Side-chain swaps in a minibinder against shikimate kinase

The target is shikimate kinase from Streptomyces avermitilis.

Target sequence: MTVPRVVLVGPMGVGKSTVGALVAERLGCAYRDTDDDIVTAEGRTIADIFVDEGEPVFRAIEKRAVHTALAEHDGVLALGGGAILDADTRALLAGHRVVYLSMEVDEAVKRTGLNAARPLLAVNPRRQWRELMEARRHLYTEVARAVVATDGRGPEEVAQAVLDALELKEA

Starting binder sequence: SEEERAAVEFENAFRFLRSGGLSGDQRRDGLKSYLENFEILVKSPDAADREFAFDVAKQDPELSAIADAFMRRL

Modelled complex:
């Protein structure tokens, strides 16, 4: 039975792809990202899917890609930030070595380039980002076997913390 | 660089979408280019690229809202 060595969840800006690639390198295994899987399976970009069919259809496609990757991949797997919104996905993740890469709201705003000068995100992009993070934080926590904070850490330090949290040995 | 190309293409797509008189297919192609290049810029390690993307997008309420909705999937 194939299962991922590590599953990474968390919002945009935490460095899932960079950290994931570093963890995979240290474990001597492959790195896989479900957004890449979606693009390959659909033969079109995620922007194409979004423009042509909208977010609900994208979420259904994403669910299928995540469930397939969890059954096929035996390395490091990164999920899109919204993948945990699906209850069936969360139930499946309960049996996996899931690490939530977390960050504080202030750091998330800084890393994504959102700032108060951006009038059309909302009157207050800090509040908008906080609301998104809070709406999803309990879901990330629900599925995670371990939580690794990214605040004030470089990607190498975060990768080491992931290995330590899951008690994984380098290859 | 990819980011330099994306900045040019993003601004071109933005201006194209605002030019008026677009067919449905033209608007769809413009939106695809806009969002694809927006994603490249907001994922850039260079804050200037990210700020550029937001500064351009904020000039049009509809295009900014579309970019925000797309970004929330990340």

Every structure and every effect on binding described here is a computer prediction, and none has been measured.

1. What happens when binder glutamate 36, in helix 2, is swapped to arginine? The mutant scores far above the starting design and becomes the reference, the best design so far, on which the next swap is made. The start has no reliable modelled placement on the target, so Glu36 has no contacts to compare. Arg36 lies against target Thr45 and Ala47 and forms a salt bridge with target Asp48. A glutamate here would probably be repelled by that aspartate, so reversing the charge plausibly helps the binder settle in place.

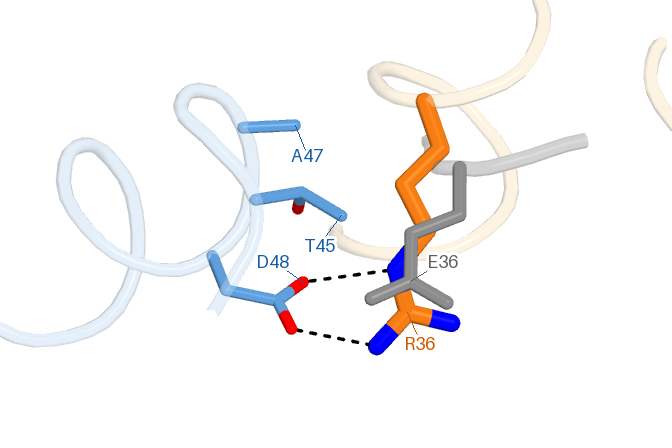
Glutamate 36 to arginine, with the old side chain in gray, the new one in orange, and target Thr45, Ala47 and Asp48 in blue. Dashes in these pictures mark polar contacts in a single prediction; only those that persist from model to model count as bonds in the text.

2. How does the binder fare with leucine 35 to phenylalanine, one position earlier in helix 2? This swap is predicted to impair binding greatly, so Leu35 stays. The leucine rests on target Ala47 and Phe50, and the phenylalanine touches both and adds Val51. Elsewhere, however, binder Arg36 loses target Thr45 and binder Phe70 loses target Ile46. The ring seems to gain its extra contact by disturbing the packing around it.

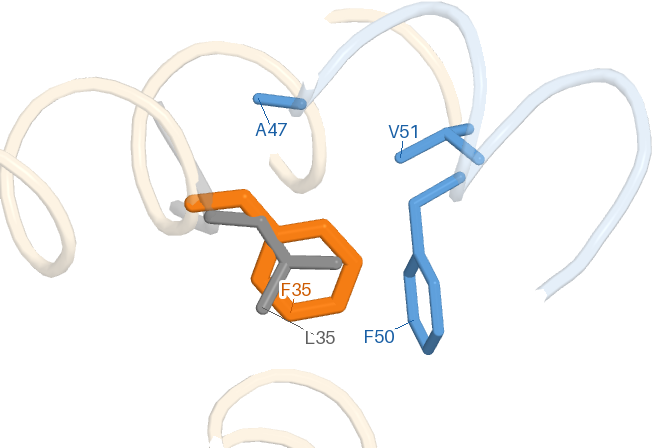
Leucine 35 to phenylalanine, beside target Ala47, Phe50 and Val51.

3. What comes of pairing valine 42 to tryptophan in helix 2 with proline 61 to alanine in helix 4? The mutant scores below the reference, and neither swap is kept. Val42 contacts target Met12, while Trp42 also reaches Leu114 and Leu120. Pro61 grazes target Val123, and Ala61 has no lasting partner. The binder shifts: its Phe54 gains target Leu114, but its Lys58 approaches the like-charged target Arg118. Binder Arg36 and Arg50 leave target Ala47 and Trp129, respectively, and binder Glu51 loses its salt bridge to target Arg126. The bulky tryptophan may force the shift, though the effects of the two swaps cannot be separated.

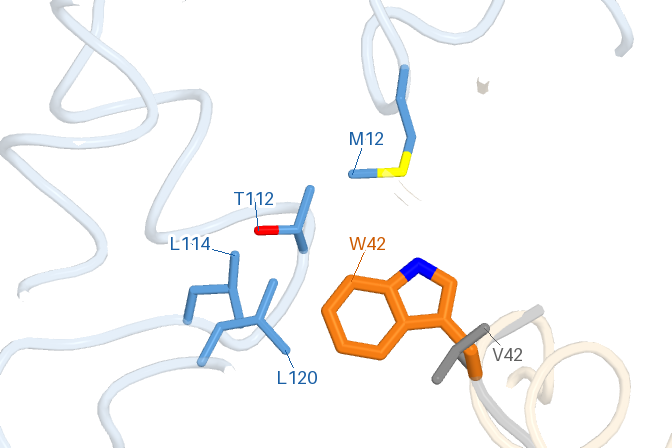
Valine 42 to tryptophan, with the old binder laid onto the new pose, near target Met12, Thr112, Leu114 and Leu120.

4. Does leucine 74 to asparagine, at the binder's C-terminus, make a difference? It is predicted to impair binding and is dropped. Leu74 sits against target Met12, and its backbone hydrogen-bonds to those of target Gly81 and Gly82. Asn74 still touches Met12, but its backbone bonds go to Met12 and Gly81. The binder also moves, taking its Arg36 off target Thr45 and Ala47 and breaking the salt bridge from its Lys43 to target Asp35. A short, polar amide is probably a poorer partner for methionine than leucine is.

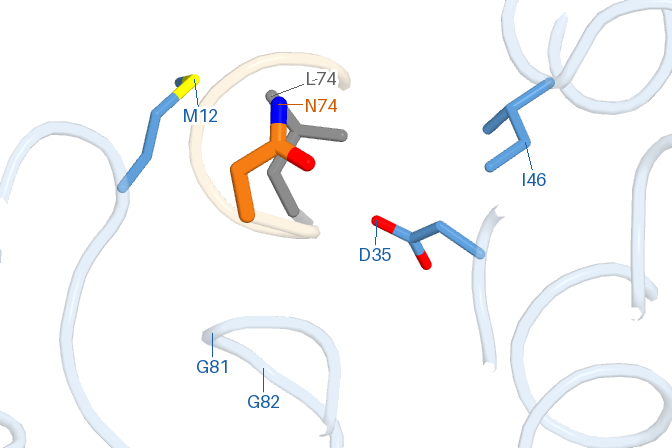
Leucine 74 to asparagine, with target Met12, Asp35, Ile46, Gly81 and Gly82.

5. What about leucine 74 to glutamine, an amide one carbon longer? This mutant also scores below the reference, which keeps Leu74. Gln74 preserves the contact with target Met12 and the backbone bonds to Gly81 and Gly82. Binder Lys43 gains target Met12, but binder Arg28 loses its salt bridge to target Asp52, and binder Arg50 leaves target Trp129. Since both amides do worse, even with the backbone bonds intact in this case, the position appears to prefer a hydrophobic side chain.

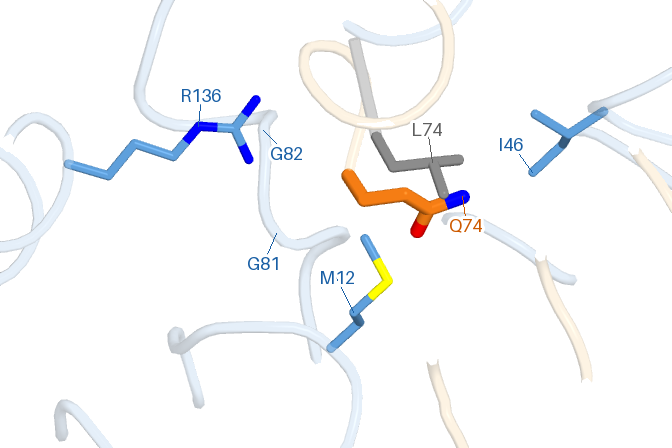
Leucine 74 to glutamine, with target Met12, Ile46, Gly81, Gly82 and Arg136.

6. Where does a mutant land with serine 64 to alanine and aspartate 68 to serine, both in helix 4? It scores above the reference, and both swaps are carried forward. Ser64 touches target Val123, whereas Ala64 touches target Pro125. Residue 68 lies against target Gln128 before and after. Alanine favors a helix, and removing an aspartate may lower the cost of shielding this surface from water. The contacts change too little to explain the gain, however, and neither swap can be credited alone.

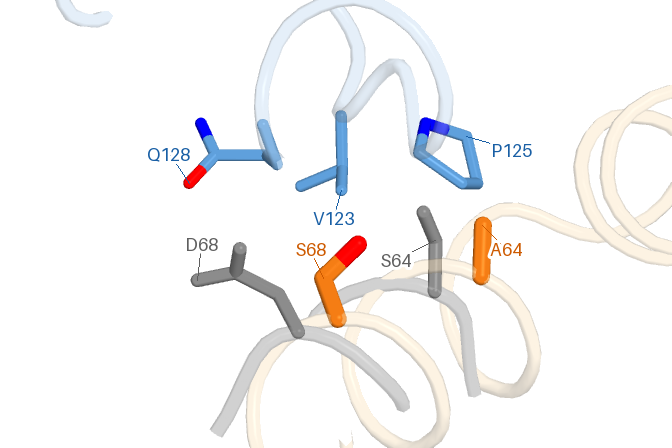
Serine 64 to alanine and aspartate 68 to serine, opposite target Val123, Pro125 and Gln128.

7. Further along helix 4, what is the effect of phenylalanine 70 to valine? The mutant scores far below the reference, so Phe70 remains. The ring spans target Ile46, Ala47 and Phe50, of which valine reaches only Phe50. Binder Arg73 picks up target Phe58, but binder Leu35 loses target Phe50 and binder Arg72 loses a hydrogen bond to target Gln128. Valine is probably too small to cover this hydrophobic patch, and its branching next to the backbone is also less suited to a helix.

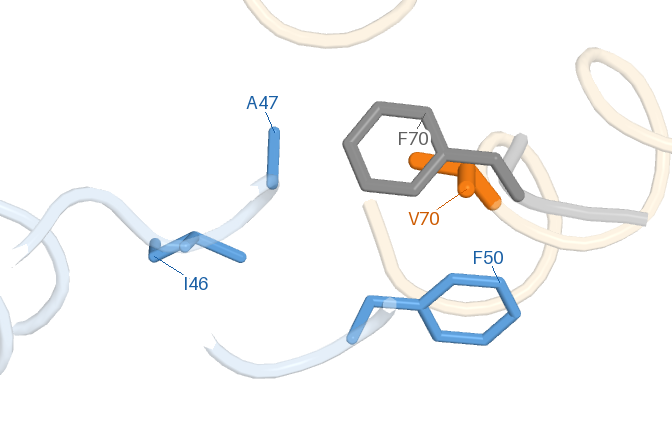
Phenylalanine 70 to valine, with target Ile46, Ala47 and Phe50.

8. How does the same helix respond to alanine 64 to tyrosine? The swap is predicted to impair binding severely and is not kept. Ala64 fits against target Pro125, which the much larger tyrosine only brushes. Binder Leu31 gains target Val51, and binder Glu39 moves away from the like-charged target Asp35, but binder Phe54 loses both Arg126 and Trp129 of the target. The likely reading is that the ring finds no room here and loosens the neighboring helix's packing.

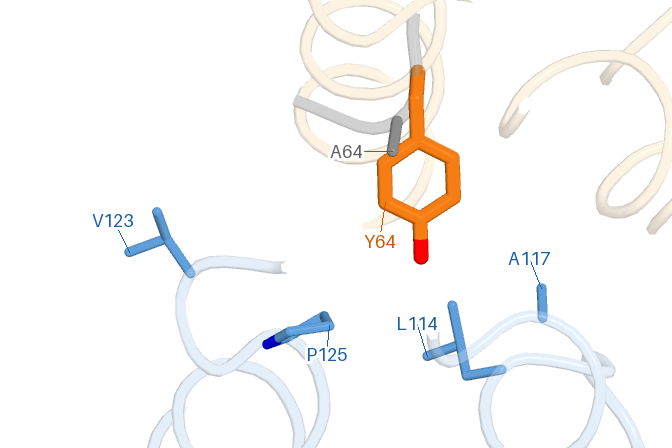
Alanine 64 to tyrosine, near target Leu114, Ala117, Val123 and Pro125.

9. In helix 3, what does glutamate 51 to tryptophan do? Predicted binding is about the same, and the reference keeps Glu51. The glutamate lies along target Arg126 and forms a salt bridge with it. Tryptophan gives up the charge pair but contacts target Asp106, Arg126 and Trp129. Either the broader packing makes up for the salt bridge, or neither contributes much.

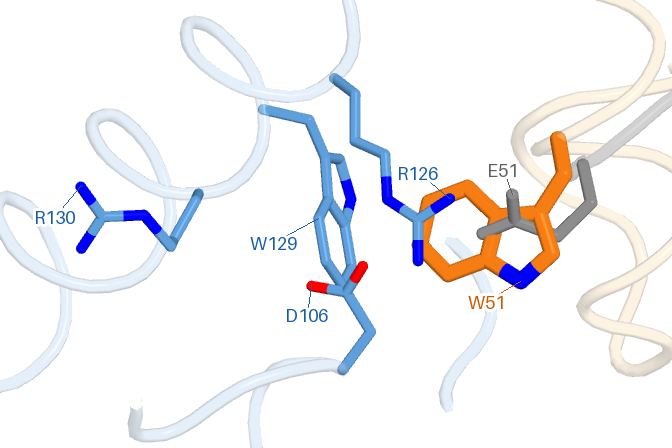
Glutamate 51 to tryptophan, with target Asp106, Arg126, Trp129 and Arg130.

10. What if leucine 35 to tyrosine in helix 2 is combined with methionine 71 to phenylalanine in helix 4? Together they score far below the reference, and both are discarded. Beforehand, Leu35 touches target Phe50, and Met71 nestles among target Met12, Pro125, Gln128 and Trp129. The mutant cannot be placed on the target with confidence, so its contacts are unknown. Crowding at position 35 would agree with mutant 2, and a rigid ring may not fit where flexible Met71 does, but either swap or both could be responsible.

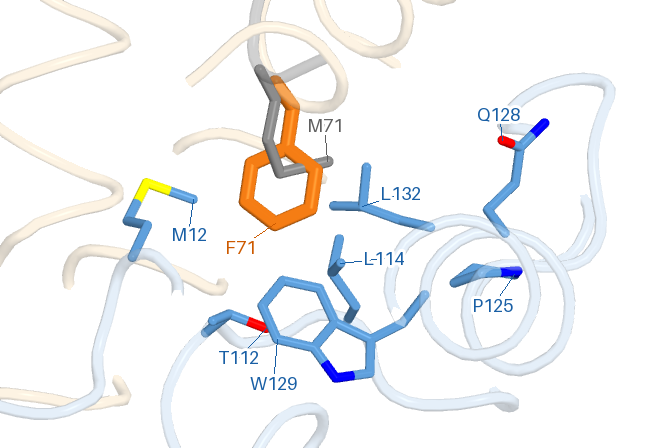
Methionine 71 to phenylalanine, among target residues including Met12, Pro125, Gln128 and Trp129.

11. Does proline 45 to serine, in a binder loop, alter the outcome? The mutant scores about level with the reference, so Pro45 stays. The proline only skims target Gly13 and Gly15, and the serine only skims Gly13. With so little contact either way, this position probably adds little to the interface.

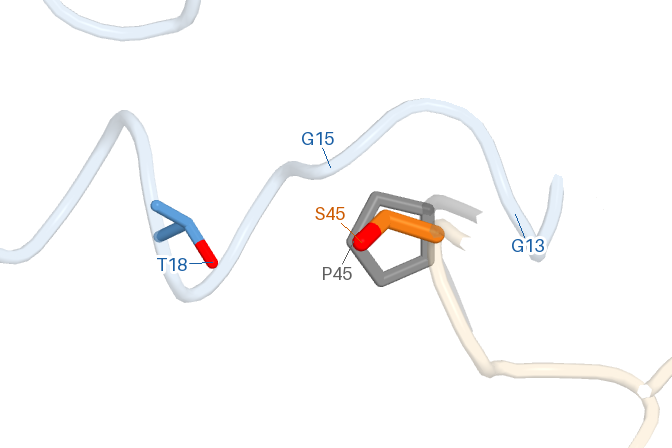
Proline 45 to serine, near target Gly13, Gly15 and Thr18.

12. At the end of helix 4, what follows from arginine 73 to valine? The swap is predicted to improve binding greatly, and this mutant becomes the reference. Arg73 contacts target Phe50 and Glu55, forms a salt bridge with that glutamate, and makes a backbone hydrogen bond to target Arg59. Val73 keeps all of these except the salt bridge and adds target Phe58. Elsewhere, binder Leu31 gains target Val51, while hydrogen bonds from binder Arg72 to target Gln128 and from binder Leu74 to target Gly82 disappear. A compact hydrophobic group against the two aromatic rings seems to outweigh the lost polar interactions.

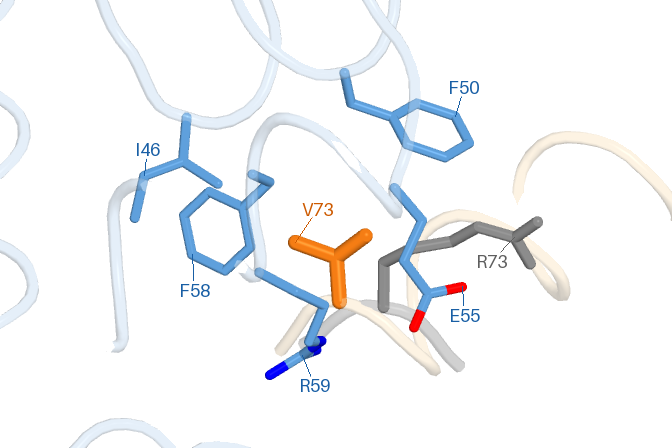
Arginine 73 to valine, with target Ile46, Phe50, Glu55, Phe58 and Arg59.

13. How does alanine 64 to serine, which restores the starting residue, compare? It leaves predicted binding essentially unchanged, and Ala64 is retained. In this reference the alanine touches target Val123 and Pro125, while serine touches only Pro125. Taken with the tyrosine result, this suggests that small size is the main requirement here. It also hints that Ser68 mattered more in mutant 6, although that swap is not tested alone and the binder has since changed at position 73.

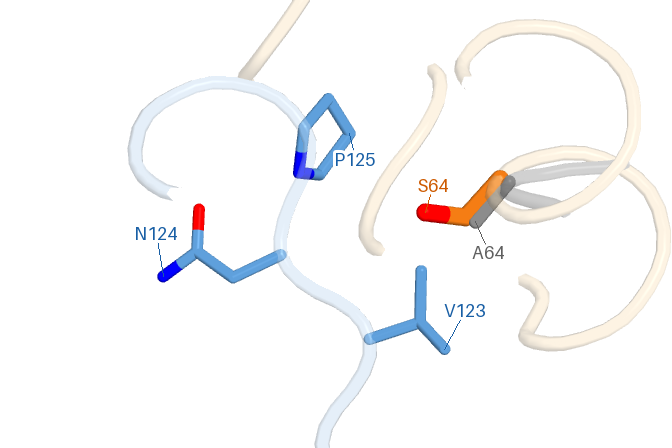
Alanine 64 to serine, beside target Val123, Asn124 and Pro125.

14. Back in helix 3, what results from shortening glutamate 51 to aspartate? The mutant and the reference score about alike, so the swap is not adopted. Asp51 keeps both the packing and the salt bridge with target Arg126, and binder Lys58 gains a contact with target Pro125. The long, flexible arginine can presumably meet an acid of either length.

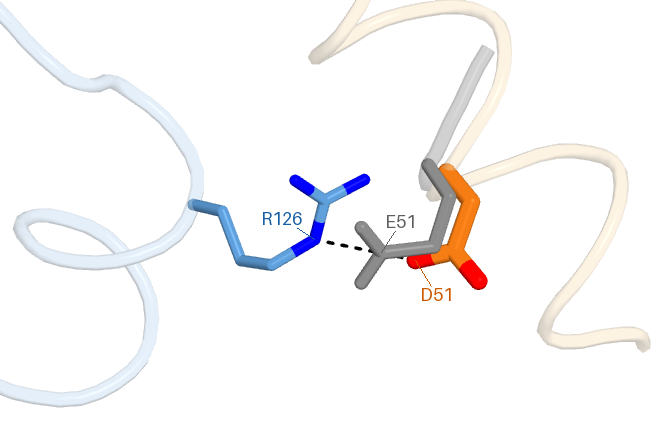
Glutamate 51 to aspartate, with target Arg126.

15. And if the charge is removed by swapping glutamate 51 to glutamine? Again there is no clear change in predicted binding, and Glu51 stays. Gln51 replaces the packing and salt bridge with a hydrogen bond to target Arg126. Binder Asp55 also loses its salt bridge to that arginine, while binder Lys58 moves away from the arginine's like charge and touches target Pro125. Since tryptophan, aspartate and glutamine all do about as well as glutamate, the charge at position 51 appears dispensable.

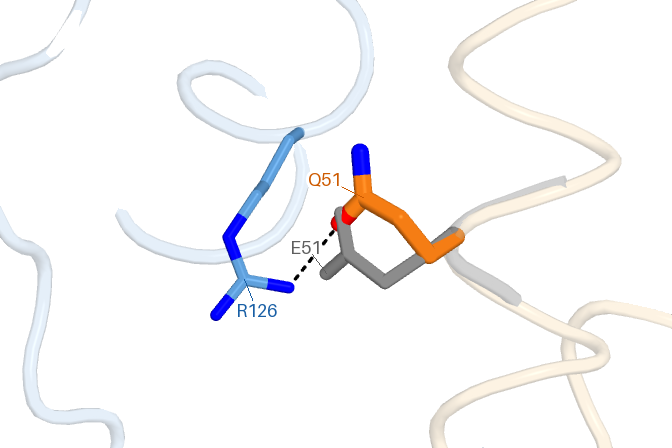
Glutamate 51 to glutamine, with target Arg126.

The best design overall is mutant 12, which scores far above the start and has a confidently predicted interface. It carries glutamate 36 to arginine, serine 64 to alanine, aspartate 68 to serine and arginine 73 to valine.

Final binder sequence: SEEERAAVEFENAFRFLRSGGLSGDQRRDGLKSYLRNFEILVKSPDAADREFAFDVAKQDPELAAIASAFMRVL

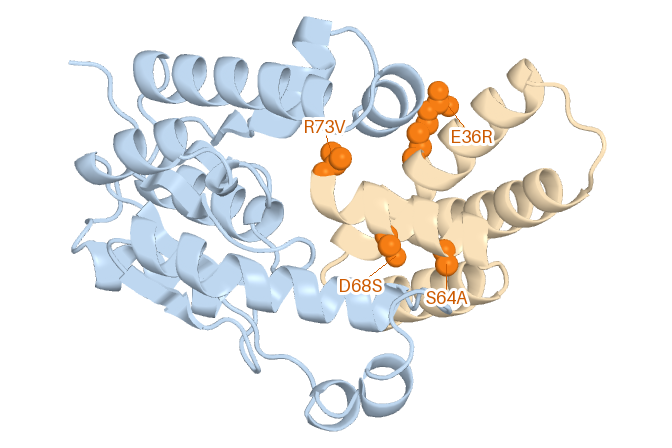
The whole final complex, with the target in pale blue, the binder in pale orange and the side chains that differ from the start as orange spheres.

Against this target, the predictions favor a binder whose helices 2 and 4 cover the hydrophobic patch of target Ile46, Ala47, Phe50, Val51 and Phe58 with side chains of matching size: leucine at binder position 35, a large hydrophobic residue such as phenylalanine at 70, and a compact one such as valine at 73. Beside the patch, they favor a positive charge at binder position 36, facing target Asp48. They also prefer hydrophobic Leu74 against target Met12, and a small residue at 64 against target Pro125, accompanied by serine at 68. Binder Phe54 and Met71 lie against target Pro125 and Trp129 in the model, though neither is tested alone, while binder positions 45 and 51 tolerate the swaps tried.

The changes to avoid in the binder, by these predictions, are an acid at 36, aromatic rings at 35 or 64, a small side chain at 70 and polar amides at 74. Tryptophan at 42 and phenylalanine at 71 are suspect, but appear only alongside other swaps. An added contact is not enough by itself, since a larger side chain can touch more of the target while costing the binder its fit elsewhere.